Target, an archaeal hydrogenase maturation protease: MRSILIFGVGNRILGDDGAGSIAAERLSHLSGEGIEIIDAGTSLYYYLWPLVYEERLPDEIIIMDIMVGEKPGTLHLLDFPQMGKGFLSTHLFPDTDLFRRISGRNVSIKFLLCEVGEYEKIFTENLSENGRCCVEKMVDFIENYIKKIK

Starting minibinder: GEEEEKLIKEVQKQLKKAKEQVKDLKKEKKEVKTEMEKEFLEGFKYELKSNVKELKELAAKVIKKAKDDDDDELEEKFEEFYEELKELLDELD

A model of the two together, with the target as the first chain:
């Protein structure tokens, strides 16, 4: 059975920035039987570091996040090597060597990015219309993705 | 109100997580052996420090707004958050 680890990233107290985290929480009921969905929040690297010690890694890792873009609601599914070619995520840090090392152990790493347009990090748990749209689209995408694998 | 209480609870949750992550970071720094482990741990540290800084800056903004609004209860709560975050940053330096 193919094993998949899915992270939602983002800060829930900063408006649309939290959309990936919210999407992961909404999908959490789908965890089980080789599928693990984690609301990583702002702590993606915290959840990734145990993989250094693991003898067995998931077959695939998917990271859900928003991105700045001109067409709000547009989804992108990008493989890790393509991410290293200048794609911007609001929560990925400049050093991608960790992802490169994990990928080298036969792990497929993908980024599911939803365009929210320009947004401000304001102190609120409320999502804009674009942020809500992105949550719904990321949730729908993952639900369908999981169905195809089973 | 209700929105404010939800935000306070989320800040508390993030602060608790940050405290646990600082403890985990200190433990792992003593046990790290390979260059890969060192690189991974630097990413973790960078992420954690960035998160604590961002939350501290947010707390400072809330304190200022609470003072402007004469909201003593909110001001006092976020001053507590700010001091805890400052201590965590000191631990990360």
């Amino acid at each position: 059975m193919r094993s998949i680890l899915i992270f939602g990233v983002g800060n829930r107290i900063l408006g649309d920035d939290g959309a990936g985290s919210i999407a992961a929480e909404r999908l959490s009921h789908l965890s089980g039987e080789g599928i693990e969905i984690i609301d990583a929040g702002t702590s993606l690297y915290y959840y990734l570091w145990p993989l250094v010690y693991e003898e067995r890694l998931p077959d695939e890792i998917i990271i859900m996040d928003i991105m700045v873009g001109e067409k709000p609601g547009t989804l992108h599914l990008l493989d890790f090597p393509q991410m290293g070619k200048g794609f911007l995520s609001t929560h990925l840090f400049p050093d991608t060597d960790l992802f490169r090392r994990i990928s080298g152990r036969n792990v497929s790493i993908k980024f599911l990015l939803c365009e929210v347009g320009e947004y401000e990090k304001i102190f609120t748990e409320n999502l804009s219309e674009n942020g809500r749209c992105c949550v719904e689209k990321m949730v729908d995408f993952i639900e369908n993705y999981i169905k195809k694998i089973k | 109100g209700e929105e404010e209480e939800k935000l306070i609870k989320e800040v508390q949750k993030q602060l608790k997580k940050a405290k646990e992550q600082v403890k985990d970071l200190k433990k792992e720094k003593k046990e790290v052996k390979t260059e890969m482990e060192k690189e991974f741990l630097e990413g973790f540290k960078y992420e954690l420090k960035s998160n604590v800084k961002e939350l501290k800056e947010l707390a400072a903004k809330v304190i200022k707004k609470a003072k402007d609004d004469d909201d003593d209860e909110l001001e006092e709560k976020f001053e507590e958050f700010y001091e805890e975050l400052k201590e965590l940053l000191d631990e990360l330096d």

All structures and changes in binding described here were predicted by computation, and none was confirmed by measurement.

## Mutant 1: E47D and L58A

Predicted binding by the E47D/L58A mutant resembled that of the starting design, which remained the incumbent. Both swaps shortened side chains on binder helix 2. E47 had hydrogen-bonded to the backbone of target L44, Y45 and Y46. D47 still reached the Y45 and Y46 backbone, but lost L44 and nearby F93. L58 had rested against target I13 and F123, whereas A58 met only F123. The binder shifted and made new contacts elsewhere, which may have offset these losses.

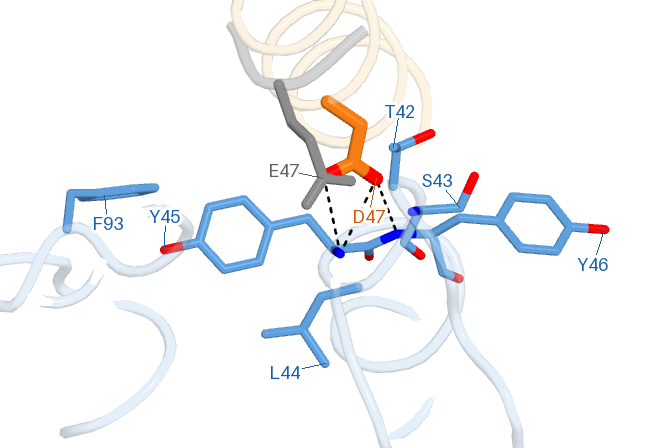
The E47D swap beside target T42, S43, L44, Y45, Y46 and F93, with the old side chain in gray, the new one in orange and target residues in blue. These views use one predicted model apiece and draw its polar contacts as dashes; the discussion ignores those that don't recur across predictions.

## Mutant 2: E28N and E54M

Modelling of E28N with E54M indicated improved binding, and this mutant became the incumbent. On helix 1, N28 kept the contact with target W49 but dropped the hydrogen bond to Y53. On helix 2, M54 gave up a salt bridge to target K121, retained L14 and added F123, which binder E57 and K61 now also touched. A flexible, nonpolar methionine plausibly suited this hydrophobic patch better than a carboxylate, although neither swap was tested alone.

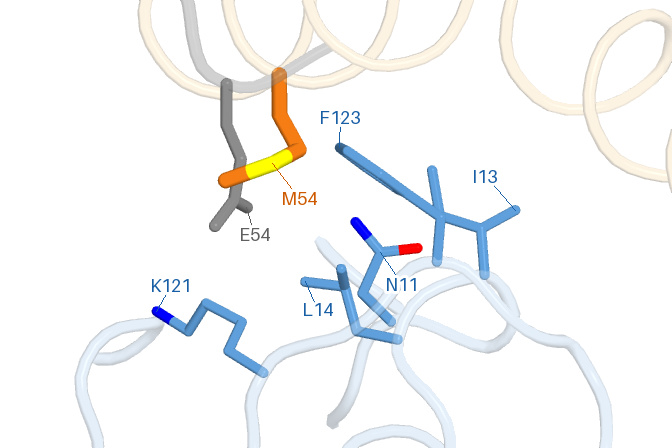
The E54M swap among target N11, I13, L14, K121 and F123.

## Mutant 3: E10D and F40R

Predicted affinity following E10D and F40R was far lower than the incumbent's. E10, on helix 1, had lain against target R12, I13 and E125, and F40, on helix 2, against W49, V52, L98 and R101. The mutant could not be placed on the target with confidence, so its contacts were unknown. Arginine may have been ill suited to a largely hydrophobic site bordered by another arginine, but the shortening at position 10 could also have contributed.

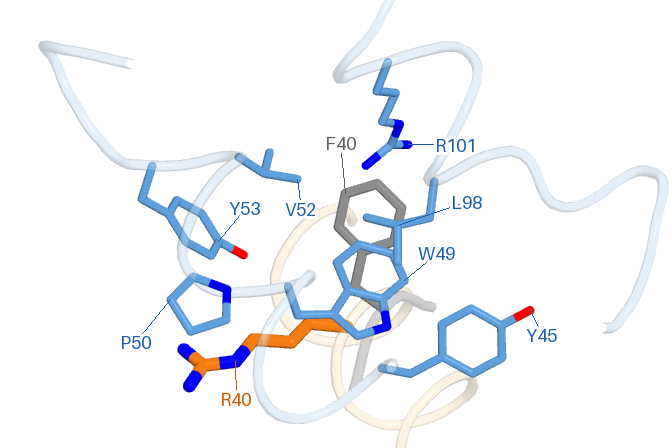
The F40R swap with target Y45, W49, P50, V52, Y53, L98 and R101.

## Mutant 4: N28D and F40S

In the N28D/F40S mutant, the modelled interaction was roughly preserved, and the incumbent stayed in place. D28 touched target W49 as N28 had. The small S40 lost the ring's contacts with W49 and L98, but kept V52 and hydrogen-bonded to R101. Meanwhile, binder V32 reached W49 and binder E39 formed a salt bridge with R101. These gains perhaps made up for the missing ring, which was dispensable in this setting.

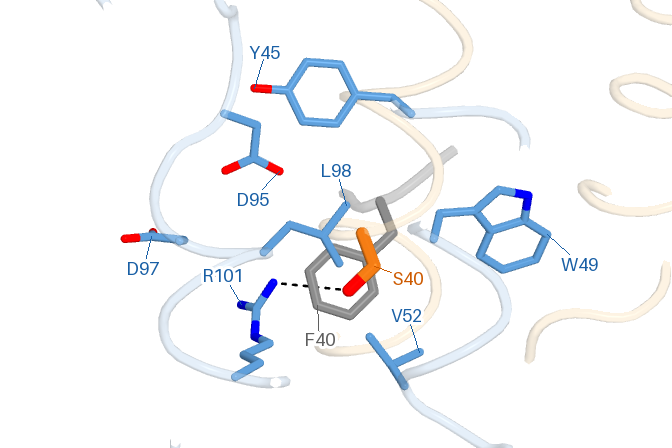
The F40S swap with target Y45, W49, V52, D95, D97, L98 and R101.

## Mutant 5: E37V and F40Y

Next to the incumbent, the E37V/F40Y mutant was predicted to bind worse. V37, on helix 2, added target W49 to the Y53 contact made by glutamate. Y40 lost W49 but gained hydrogen bonds to target D97 and R101. The contacts did not readily explain the decline, since the serine mutant had also lost W49 at position 40 without a net penalty.

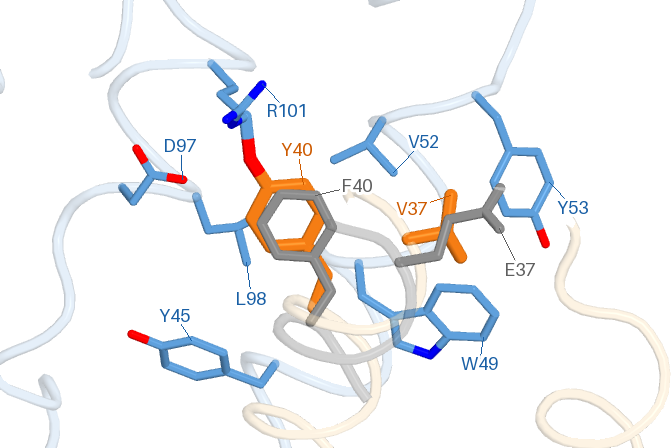
The F40Y and E37V swaps with target Y45, W49, V52, Y53, D97, L98 and R101.

## Mutant 6: M36E and Y46E

Relative to the incumbent, M36E and Y46E gave a better predicted binder, and both helix 2 swaps were carried forward. M36 had simply leaned on target R101, whereas E36 formed a salt bridge with it. Binder Y46 had touched target F93, and its glutamate replacement made no lasting contact. The new charge pair was the likelier source of the gain, though the two effects were not separated.

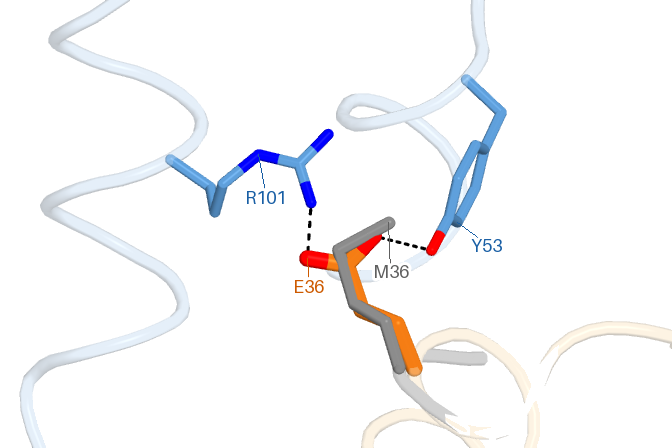
The M36E swap near target Y53 and R101.

## Mutant 7: L7F and F40L

Computed binding by the L7F/F40L mutant trailed that of the incumbent. L7, on helix 1, had made a backbone hydrogen bond to target E125, while F7 instead lay against I13, F123 and T124. L40 exchanged target W49 for Y53. Binder M54 also lost target F123 and gained I13, so the new ring may have disturbed the packing in that patch. The leucine could equally have been responsible.

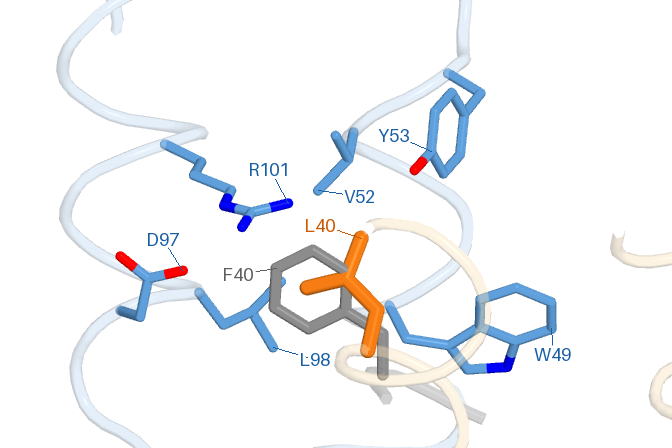
The F40L swap with target W49, V52, Y53, D97, L98 and R101.

## Mutant 8: E10R and E37K

For E10R with E37K, the calculation showed severely impaired binding. Binder E10 had sat near the like-charged target E125. R10 turned that apparent mismatch into a salt bridge, but brought its own positive charge close to target R12. K37 touched target Y53 just as E37 had. The altered charges around position 10 were therefore the more obvious suspect.

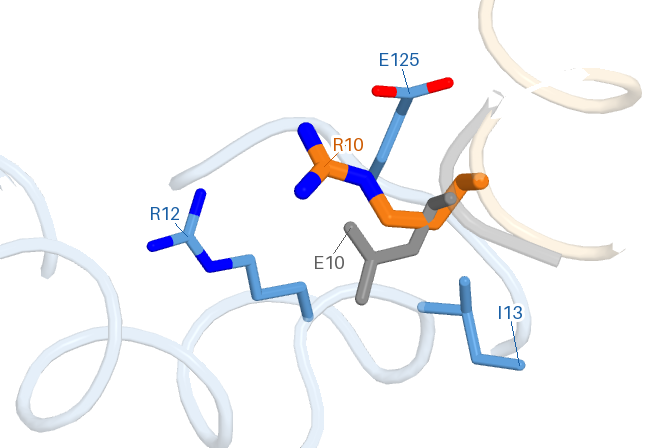
The E10R swap beside target R12, I13 and E125.

## Mutant 9: E37K and K61V

Expected affinity after E37K and K61V was higher, making this mutant the incumbent. K37 now lay against both W49 and Y53 of the target, aromatic rings that can accommodate lysine's long aliphatic stem and positive tip. V61, on helix 2, kept the contact with target F123 using a compact, uncharged side chain, and binder M54 gained target K121. Either swap could have helped. Because E37K was shared with mutant 8, the result also pointed toward E10R as the liability there.

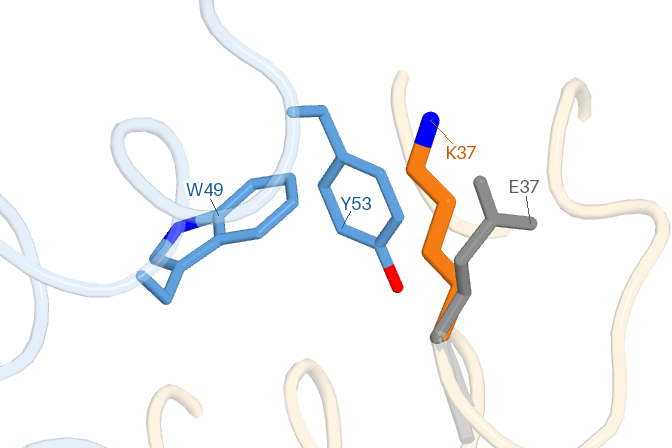
The E37K swap beside target W49 and Y53.

## Mutant 10: E10R and F40L

In the E10R/F40L mutant, the predicted interaction was greatly weakened. R10 again paired with target E125 while lying close to R12. L40 kept target W49, V52 and Y53 but lost L98. Elsewhere, binder E36 lost a hydrogen bond to target Y53, and binder F44 lost target Y45. Both swaps had already appeared in weaker mutants, so the cost could not be apportioned.

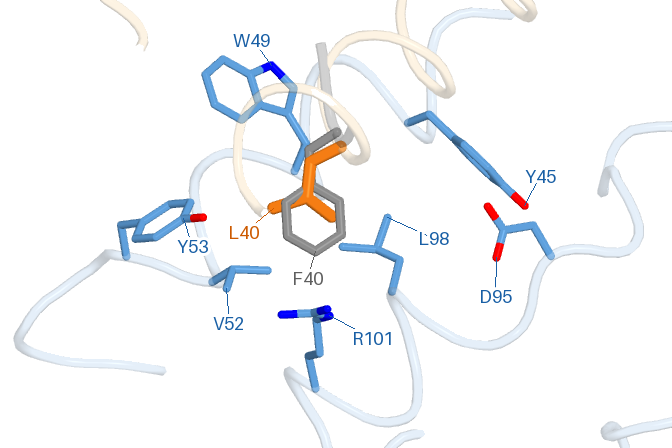
The F40L swap with target Y45, W49, V52, Y53, D95, L98 and R101.

## Mutant 11: E10R and E20A

Compared with the incumbent, the E10R/E20A mutant was modelled to bind far worse. Position 20, on helix 1, had no persistent target contact as either glutamate or alanine. R10 once more formed the salt bridge to target E125 and approached R12. This pairing came close to isolating E10R, although an indirect effect of E20A remained possible. The salt bridge was evidently not enough to justify reversing the charge.

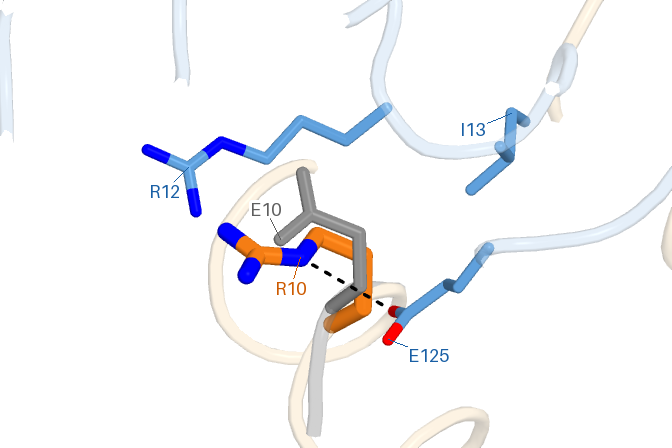
The E10R swap with target R12, I13 and E125.

## Mutant 12: K17E and K37R

K17E and K37R yielded a poorer predicted binder than the incumbent. K17, on helix 1, had only grazed target D39, and E17 made no stable contact. R37 held target Y53 but lost W49, and neighbouring binder E36 lost its hydrogen bond to Y53. The broader arginine tip may have fitted the aromatic pair less well than lysine, or the new negative charge may have been unfavorable near target D39.

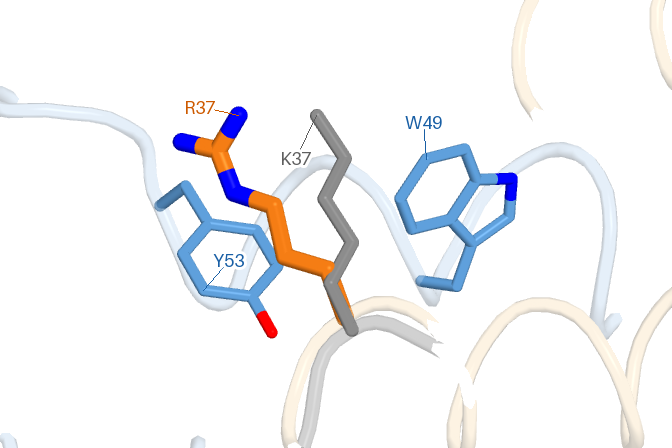
The K37R swap beside target W49 and Y53.

## Mutant 13: E10R and L58A

Modelled binding by the E10R/L58A mutant fell below that of the incumbent. The binder shifted, leaving R10 paired with target E125 but away from R12. A58 kept target F123 and traded I13 for I122, while binder Q21 and D24 lost their contact and hydrogen bond, respectively, with target Y46. The decline was milder than in earlier E10R mutants, perhaps because the move relieved repulsion from R12 at the expense of other contacts.

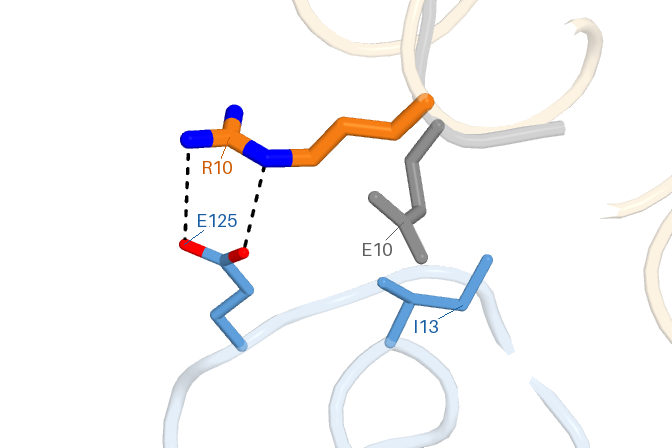
The E10R swap near target I13 and E125, with the old binder superimposed on the new pose.

## Mutant 14: K37I and E47Y

The prediction for K37I with E47Y was sharply impaired binding. I37 retained target Y53 but not W49. Y47 touched target Y45 and F93 and bonded to the T42 backbone, but gave up glutamate's hydrogen bonds to the backbone of L44, Y45 and Y46. Binder N51 also lost a hydrogen bond to T42. A carboxylate is well suited to the exposed amides at the start of a helix, and its removal probably mattered, since the aspartate mutant had kept part of this network and held level. A contribution from K37I could not be excluded.

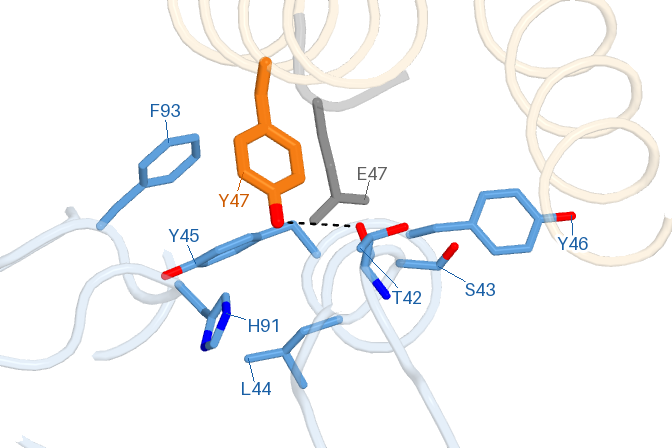
The E47Y swap with target T42, S43, L44, Y45, Y46, H91 and F93.

## Mutant 15: E10K and L58R

Computed affinity following E10K and L58R was much lower. The binder shifted, and K10 formed a salt bridge with target E125 without contacting R12. R58 left target I13 and stretched across L14, K121, I122 and F123, bonding to the I122 backbone. Despite this reach, it put a positive charge in a mostly hydrophobic patch beside a lysine. That mismatch, the loss of E10, or both could have accounted for the drop.

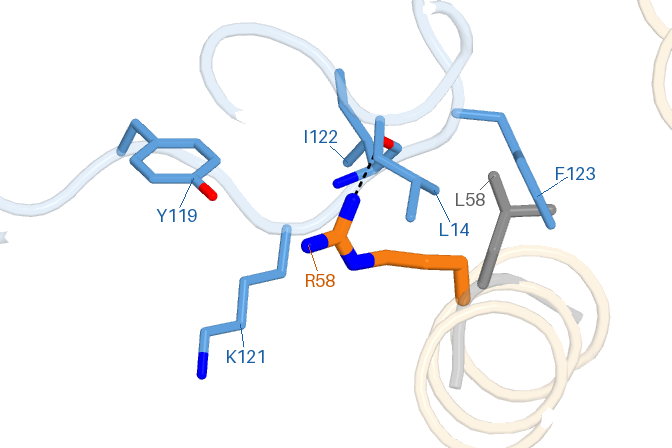
The L58R swap with target L14, Y119, K121, I122 and F123, with the old binder superimposed on the new pose.

## Final design and target preferences

Mutant 9 was the best design overall. It carried E28N, M36E, E37K, Y46E, E54M and K61V, and was predicted to bind far better than the starting design, with a confidently modelled interface.

Final sequence: GEEEEKLIKEVQKQLKKAKEQVKDLKKNKKEVKTEEKKEFLEGFKEELKSNVKMLKELAAVVIKKAKDDDDDELEEKFEEFYEELKELLDELD

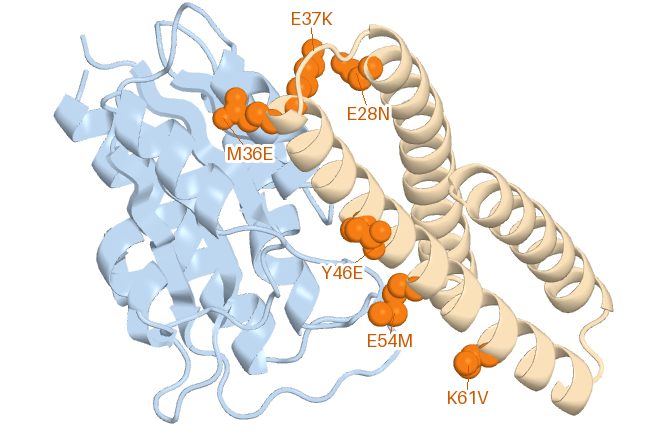
The whole final complex, with the target in pale blue, the binder in pale orange and side chains that differ from the start as orange spheres.

The predictions favored a binder that covered two hydrophobic patches and a polar site between them. At target I13, L14 and F123, they favored nonpolar side chains, namely binder M54, L58 and V61. Around target W49, V52, Y53 and L98, they favored binder K37 and F40, supported by L41 and F44, with an acid at position 36 facing target R101. Serine at position 40 was tolerated alongside N28D, whereas mutants with leucine, tyrosine or arginine there all fared worse.

At the polar site, the predictions favored a carboxylate at binder position 47 for the backbone of target L44 to Y46. Binder Q14, Q21, D24 and N51 supplied further hydrogen bonds, to target N11, S43, Y46 and T42 respectively, but were never varied.

The most consistent preference was to keep binder E10 beside target R12, despite the nearby E125. Every mutant with a positive charge there was predicted to bind worse, even with a new salt bridge. With less certainty, because swaps came in pairs, the predictions also argued against aromatic rings at binder positions 7 and 47, arginine at 58, and replacing K37 with arginine or isoleucine.